Fitting a nanobody to a mixed nonpolar and charged site on a cyclic nucleotide-binding domain-containing protein

The chemical problem at this site was to cover aromatic and aliphatic side chains while accommodating the charges right next to them. The target, a cyclic nucleotide-binding domain-containing protein, presented a largely helical surface on which nonpolar residues sat among serines, acids and basic groups. Burying the nonpolar ones can drive binding, but any polar group stripped of water along the way needs a new partner. All structures and binding outcomes here were predicted by computation, and none came from an assay.

Target sequence: MDLLEIFSDSEDLVDFPAGSVIITEGQEGDLMYVVMDGEAVISLKEKELATAGPGEIIGEMALINSEIRSATVTARTDCTLAQIDQKSFESLLRYVPDFSMHVMNVLANRLQTAYDLIE

Starting nanobody (VHH) sequence: EVQLVESGGGLVQPGGSLRLSCAASGFIGEYDVLSWVRQAPGKGLEWVAVIVLRSGTIDYVDSVKGRFTISRDNAKKSLYLQMNSLRAEDTAVYYCARASIEDFLANNIERSVRGQGTLVTVSS

Computed backbone of the complex, before any changes:
Amino acid sequence: MDLLEIFSDSEDLVDFPAGSVIITEGQEGDLMYVVMDGEAVISLKEKELATAGPGEIIGEMALINSEIRSATVTARTDCTLAQIDQKSFESLLRYVPDFSMHVMNVLANRLQTAYDLIE
Amino acid sequence: EVQLVESGGGLVQPGGSLRLSCAASGFIGEYDVLSWVRQAPGKGLEWVAVIVLRSGTIDYVDSVKGRFTISRDNAKKSLYLQMNSLRAEDTAVYYCARASIEDFLANNIERSVRGQGTLVTVSS
């Protein structure tokens, strides 16, 4: 699965300078993002949970089950992100079945990381 | 750059059949969508049939389901549309089109690369 290729010609790119907050935990959200360039840090209550680099997704949980941001995402470097709304997300699931497996793998990996933090 | 050349259009009676062909040349990305798009007189562009290249997923607009079949010959870089049980409302200029998957998903049909088109007229 190559999300960089899928979004290579996107007109919905947005830039976040290093140190800026992309997603704030507890707020409503209706977009997910693909990191096209740069690195973002995923955290909850100031504890780092994961990072996302080029080709990786952030903010997907708000489109899956609740519209409420479950974590904070901060640009570690200058970032360029592609934006995905609910309709595009649903169409990706329909027309690019590999996208469904990709999202499930991301969630599984992040869940495993959360398990490791309990210990 | 991609180049698309459609052929096979013509005049056909209602209930008849016609097969459109499209020769594609140039670069086509792994995640591109190949499609047939039509424009009926006085109407806008409409996606008729699509193949998403990465997944092989095929879809059709509801009005042609069961009557039209899209197919592809990867070796020849050719796209086909078999049109059966044609109706007057199928009268349109038909285009072979290439779009990014993102533009297809956003329904940005005007951003697709299309050939010159081939006219299909369904009339008695």
């Amino acid at each position: 699965m190559d999300l960089l290729e899928i979004f290579s010609d996107s007109e919905d790119l947005v830039d976040f300078p290093a140190g800026s907050v992309i997603i704030t935990e507890g707020q409503e959200g209706d977009l997910m993002y693909v990191v096209m360039d740069g690195e973002a840090v995923i955290s909850l209550k100031e504890k780092e949970l994961a990072t996302a680099g080029p080709g990786e997704i952030i903010g997907e949980m708000a489109l899956i089950n609740s519209e409420i941001r479950s974590a904070t995402v901060t640009a570690r470097t200058d970032c360029t992100l592609a934006q995905i709304d609910q309709k595009s997300f649903e169409s990706l699931l329909r027309y690019v079945p590999d996208f469904s497996m990709h999202v499930m793998n991301v969630l599984a990996n992040r869940l495993q990381t959360a398990y490791d933090l309990i210990e | 750059e991609v180049q698309l050349v459609e052929s096979g259009g013509g005049l056909v009676q209602p209930g008849g059949s016609l097969r459109l062909s499209c020769a594609a040349s140039g670069f086509i990305g792994e995640y591109d969508v190949l499609s047939w798009v039509r424009q009926a007189p006085g109407k806008g562009l409409e996606w008729v049939a699509v193949i998403v290249l990465r997944s092989g997923t095929i879809d059709y607009v509801d009005s042609v389901k069961g009557r039209f079949t899209i197919s592809r010959d990867n070796a020849k870089k050719s796209l086909y549309l078999q049109m059966n049980s044609l109706r007057a409302e199928d009268t349109a200029v038909y285009y072979c089109a290439r779009a990014s998957i993102e533009d297809f998903l956003a329904n940005n049909i005007e951003r697709s690369v299309r050939g010159q088109g081939t006219l299909v007229t369904v009339s008695s």

Numbering is sequential along each chain and follows no antibody scheme. Every mutation was in the binder, and each variant was compared with the parent sequence, meaning the best design up to that point.

1. If I had to sum up the prediction for E30Y in a word, it would be worse. E30, in CDR1, sat close to the target's E5, so a neutral side chain might have been expected to relieve some repulsion. The tyrosine variant gave no reliable bound structure, however, which left no new contacts to explain the result. E30 stayed.

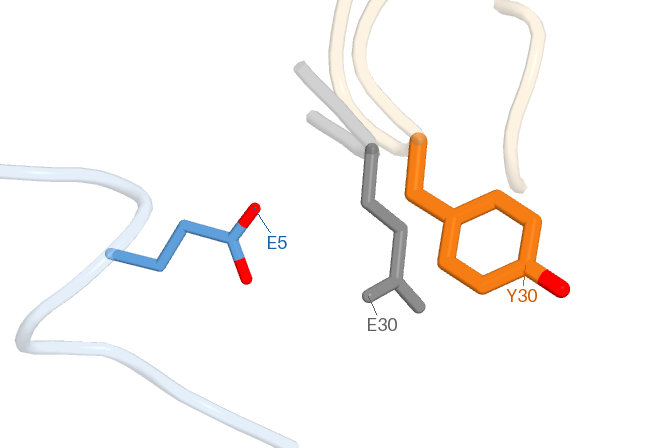
The E30Y mutation near target E5, with the old side chain in gray, the new one in orange and the target residue in blue. Dashes in these pictures mark polar contacts in a single prediction; only those that persist from model to model count as bonds in the text.

2. With D59F, the complex was predicted to form less readily. D59, in CDR2, made a salt bridge to the target's R94, and it both hydrogen-bonded to and rested against the target's Y95. The mutant could not be placed with confidence, but a phenyl ring can supply neither the charge nor the hydrogen bond, which was a plausible reason for the drop. The aspartate was kept.

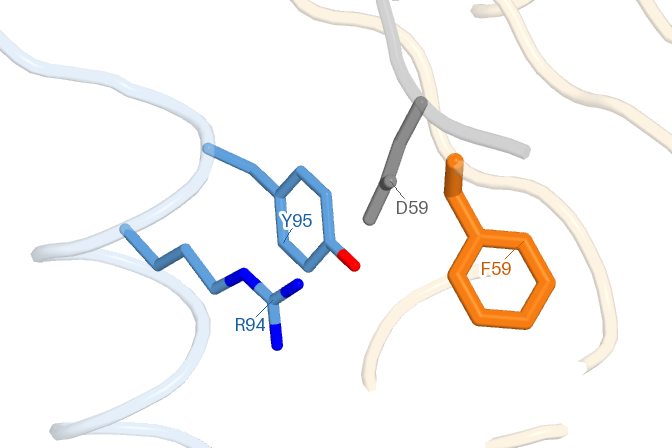
D59F shown with target residues R94 and Y95.

3. For the T57Y variant, the computed verdict was an impaired binder. T57, also in CDR2, lay against the target's Y95. A tyrosine may have been too large for the space that the compact, beta-branched threonine occupied, although without a trustworthy model of the complex that remained a guess. The parent sequence was unchanged.

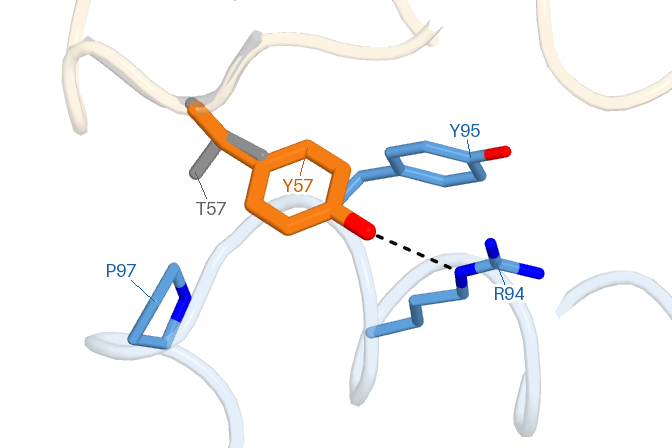
T57Y beside target residues R94, Y95 and P97.

4. A note on S55V: it weakened predicted affinity for the target. This CDR2 serine hydrogen-bonded to the backbone of the target's Y95 and touched its P97. Valine has no hydroxyl to offer a backbone group, so I suspect that the missing bond mattered, but the variant's binding geometry was too uncertain to check. S55 was retained.

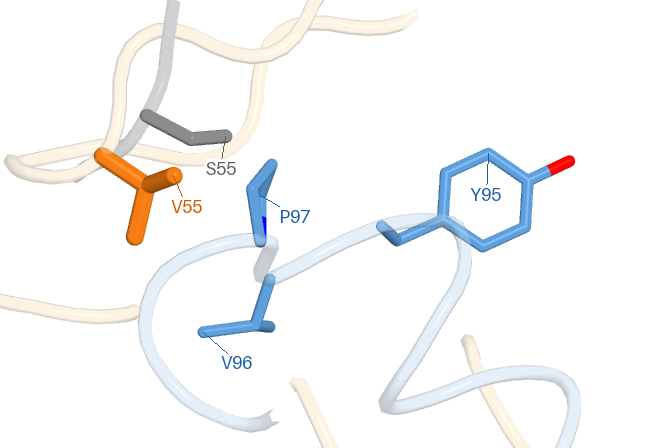
S55V with target residues Y95, V96 and P97.

5. As far as predicted binding went, L105V was beneficial, and by a large margin. In CDR3, L105 had contacted the target's S91, L92 and Y95. Valine kept S91 and L92, gave up Y95 and picked up S88, further back along the same helix. Elsewhere, binder E30 no longer sat near target E5, and binder E102 lost its hydrogen bond to the backbone of target S10. My reading is that the shorter side chain let the loop settle more comfortably on the helix. This variant became the parent sequence.

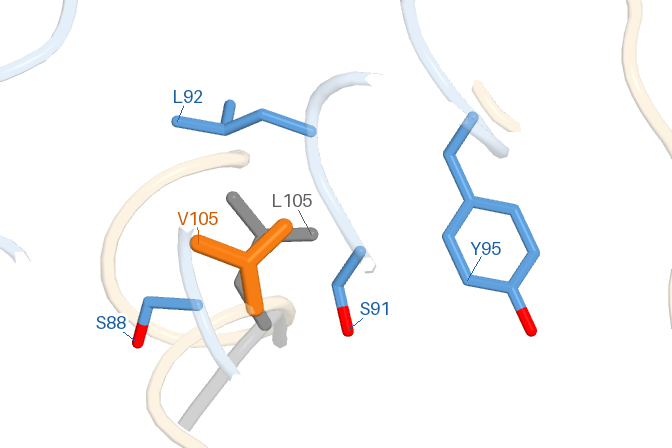
L105V alongside target residues S88, S91, L92 and Y95.

6. Here's what D59E did to this binder: it lowered the modelled affinity. Glutamate preserved the hydrogen bond and packing with the target's Y95, but lost the salt bridge to R94 despite carrying the same charge. Binder Y31 also shifted, trading its bond to the target's D2 backbone and its contact with E5 for contacts with M1 and V96 and a hydrogen bond to D98. Framework K65 of the binder moved away from the like-charged target R94. The extra methylene probably put the carboxylate out of position, and the mutation was dropped.

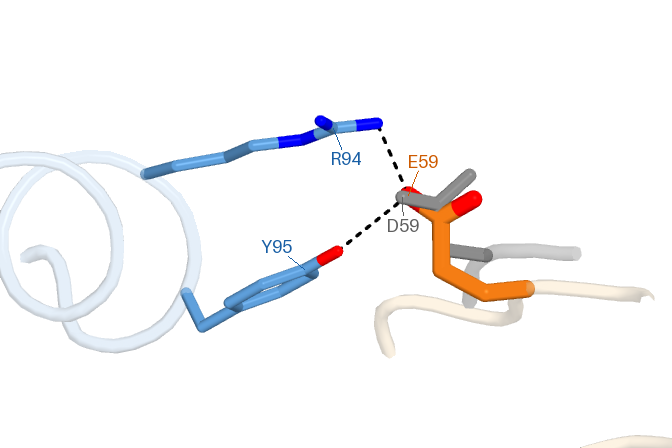
D59E next to target residues R94 and Y95.

7. In a word, the prediction for E102Y was neutral. E102, in CDR3, touched the target's F7 and S10 and hydrogen-bonded to S10, but it also brought negative charge near the target's D12. Tyrosine still touched F7 and S10, lost the S10 bond, and both contacted and hydrogen-bonded to D12. The gains may have been offset by the lost bond or by the cost of accommodating a large ring. It was not carried forward.

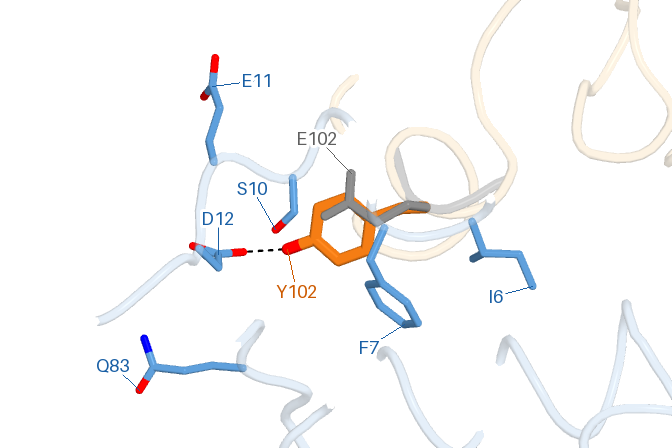
E102Y among target residues including F7, S10, E11 and D12.

8. After D59Q, the complex was expected to form far less readily. Glutamine can hydrogen-bond, but it is longer than aspartate and lacks the charge that paired with the target's R94. No dependable structure emerged, so I could not tell what became of the contacts with target Y95, or why the penalty was so large. D59 remained.

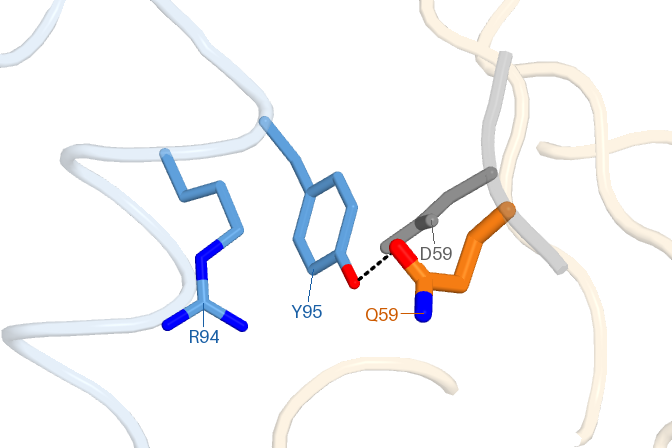
D59Q with target residues R94 and Y95.

9. The predicted verdict on D59Y was a poorer binder. Tyrosine still leaned on the target's Y95, but the hydrogen bond to it and the salt bridge to R94 were gone. Binder R54 gained packing against target D98, while binder E102 lost its bond to target S10. Taken with the phenylalanine, glutamate and glutamine variants, this suggested that position 59 needed both the charge and the short reach of aspartate, which it kept.

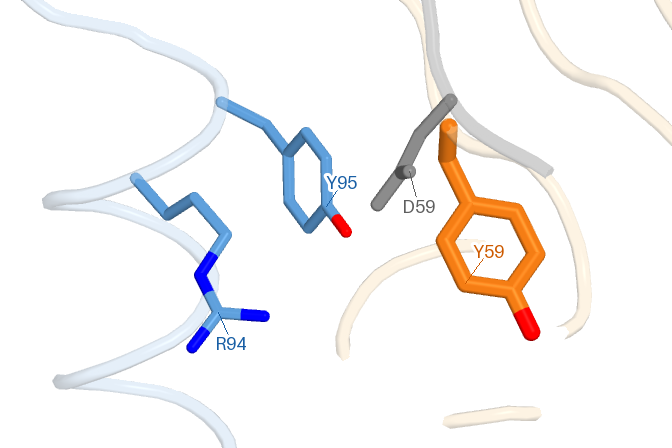
D59Y beside target residues R94 and Y95.

10. Regarding F104Y, it weakened the computed affinity. Both rings at this CDR3 position lay against the target's Y95, and the added hydroxyl found no hydrogen-bonding partner on the target. Binder E102 again lost its bond to target S10, and binder K65 no longer approached target R94. Partly burying an unpaired hydroxyl could have been the cost, though the contacts did not settle it. F104 stayed.

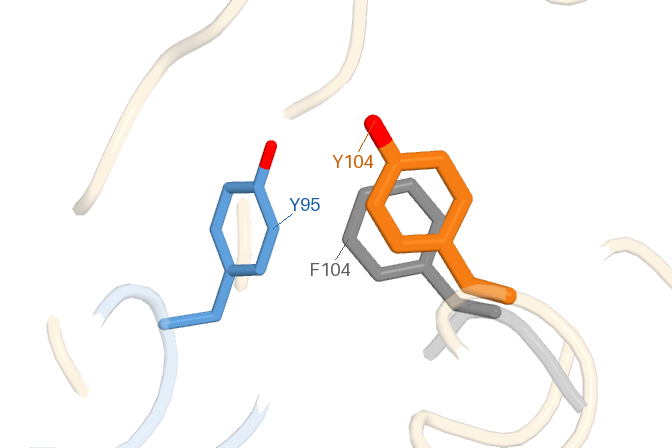
F104Y shown with target residue Y95.

11. For binding the target, R111Y was predicted to be detrimental. In the parent sequence, this CDR3 arginine lay along the target's E11, formed a salt bridge with it and hydrogen-bonded to the backbone of D9. Tyrosine only grazed E11, and the bond from binder E102 to target S10 disappeared too. This acidic loop apparently suited a long, positively charged hydrogen-bond donor, and R111 was retained.

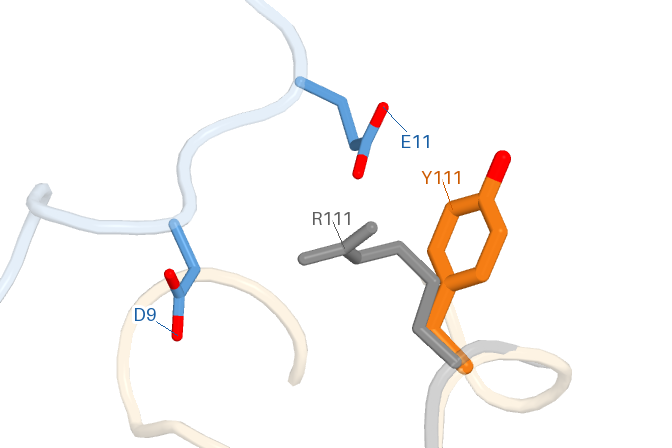
R111Y near target residues D9 and E11.

12. What I101M did was leave the expected affinity about where it had been. In the parent sequence, I101 of CDR3 contacted the target's V96, while methionine reached both V96 and I6. The added contact may have been balanced by the cost of ordering a more flexible side chain. With no clear gain, isoleucine stayed.

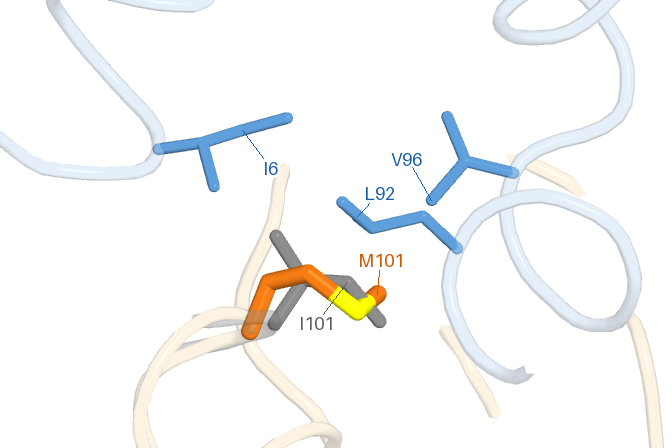
I101M with target residues I6, L92 and V96.

13. My one-word summary of the prediction for T57I would be better. Where threonine had touched only the target's Y95, isoleucine covered Y95 and P97. Binder S55 gave up its own contact with P97, and binder E30 came back near target E5. Isoleucine keeps threonine's beta branching while adding nonpolar surface, which plausibly suited these rings in a way the bulkier tyrosine had not. T57I joined L105V in the parent sequence.

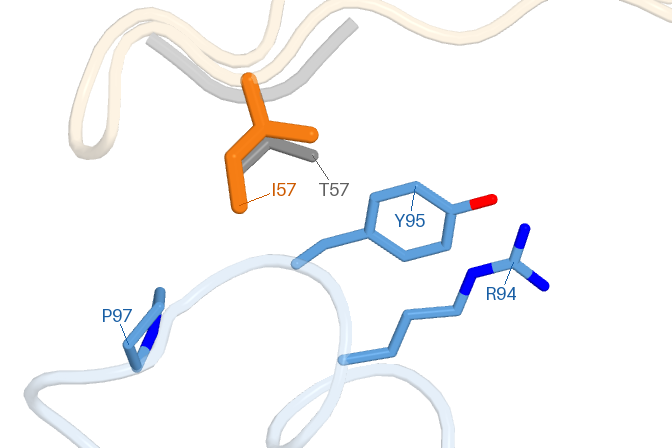
T57I alongside target residues R94, Y95 and P97.

14. With E102A, the modelled complex formed more readily. Alanine kept the contact with the target's F7, gave up the packing and hydrogen bond with S10, and removed the negative charge near D12. Relief of that repulsion probably outweighed the losses. Tyrosine had also removed the charge without a net gain, so small size may have mattered as well, although the two were tried in different parent sequences. E102A was carried forward.

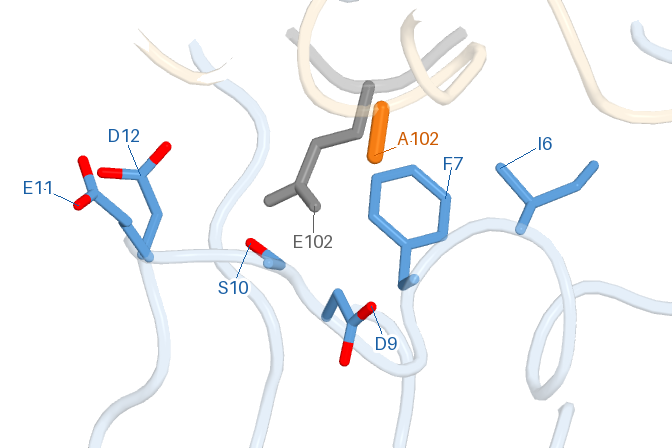
E102A among target residues including F7, S10, E11 and D12.

15. On Y31W, the computed verdict was impaired binding. Y31, in CDR1, sat against the target's D2, E5 and I6 and hydrogen-bonded to the D2 backbone. Tryptophan held on to E5 and I6 and reached V96, but lost D2 altogether. The larger nonpolar surface seemingly did not repay the loss of that polar anchor, and Y31 was kept.

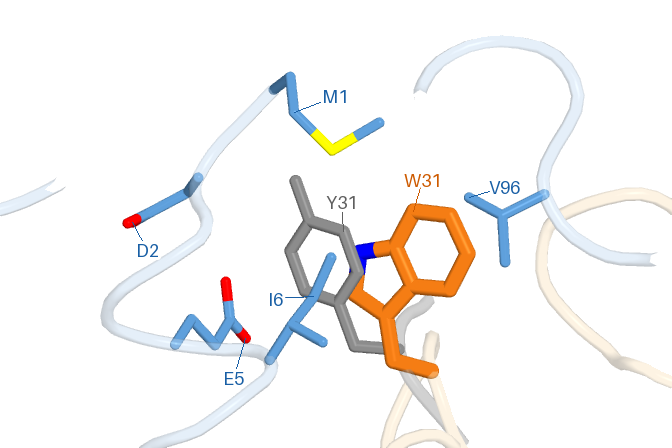
Y31W with target residues M1, D2, E5, I6 and V96.

The best design overall was T57I/E102A/L105V. It was predicted to bind far better than the starting nanobody, and its interface was modelled with confidence.

Final sequence: EVQLVESGGGLVQPGGSLRLSCAASGFIGEYDVLSWVRQAPGKGLEWVAVIVLRSGIIDYVDSVKGRFTISRDNAKKSLYLQMNSLRAEDTAVYYCARASIADFVANNIERSVRGQGTLVTVSS

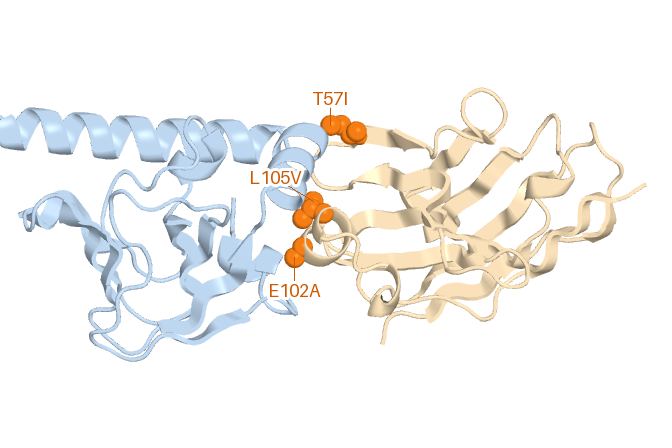
The whole final complex, with the target in pale blue, the binder in pale orange and the T57I/E102A/L105V side chains as orange spheres.

So what did this target want from a binder? The predictions favored a close nonpolar fit around the target's Y95, supplied by binder V52, I57 and F104, with I57 extending to target P97. In CDR3 they favored modest side chains: valine at 105 against the target's S88, S91 and L92, with its backbone hydrogen-bonded to S88, and alanine at 102 against target F7. Binder position 101 accepted either isoleucine or methionine near the target's I6 and V96.

Around that core, the predictions favored well-matched polar partners. These were binder D59 for target R94 and Y95, binder R111 for target E11 and the D9 backbone, and binder Y31 and S55 for the target's backbone at D2 and Y95 respectively. Binder R54 also paired with target D98, though like V52 it was never varied. The predictions argued against lengthening or neutralizing D59, replacing R111 with an aromatic ring, giving up the backbone bonds of Y31 or S55, and leaving an acid at 102 beside target D12. Extra aromatic bulk was no shortcut either, since none of the aromatic substitutions tried improved predicted binding.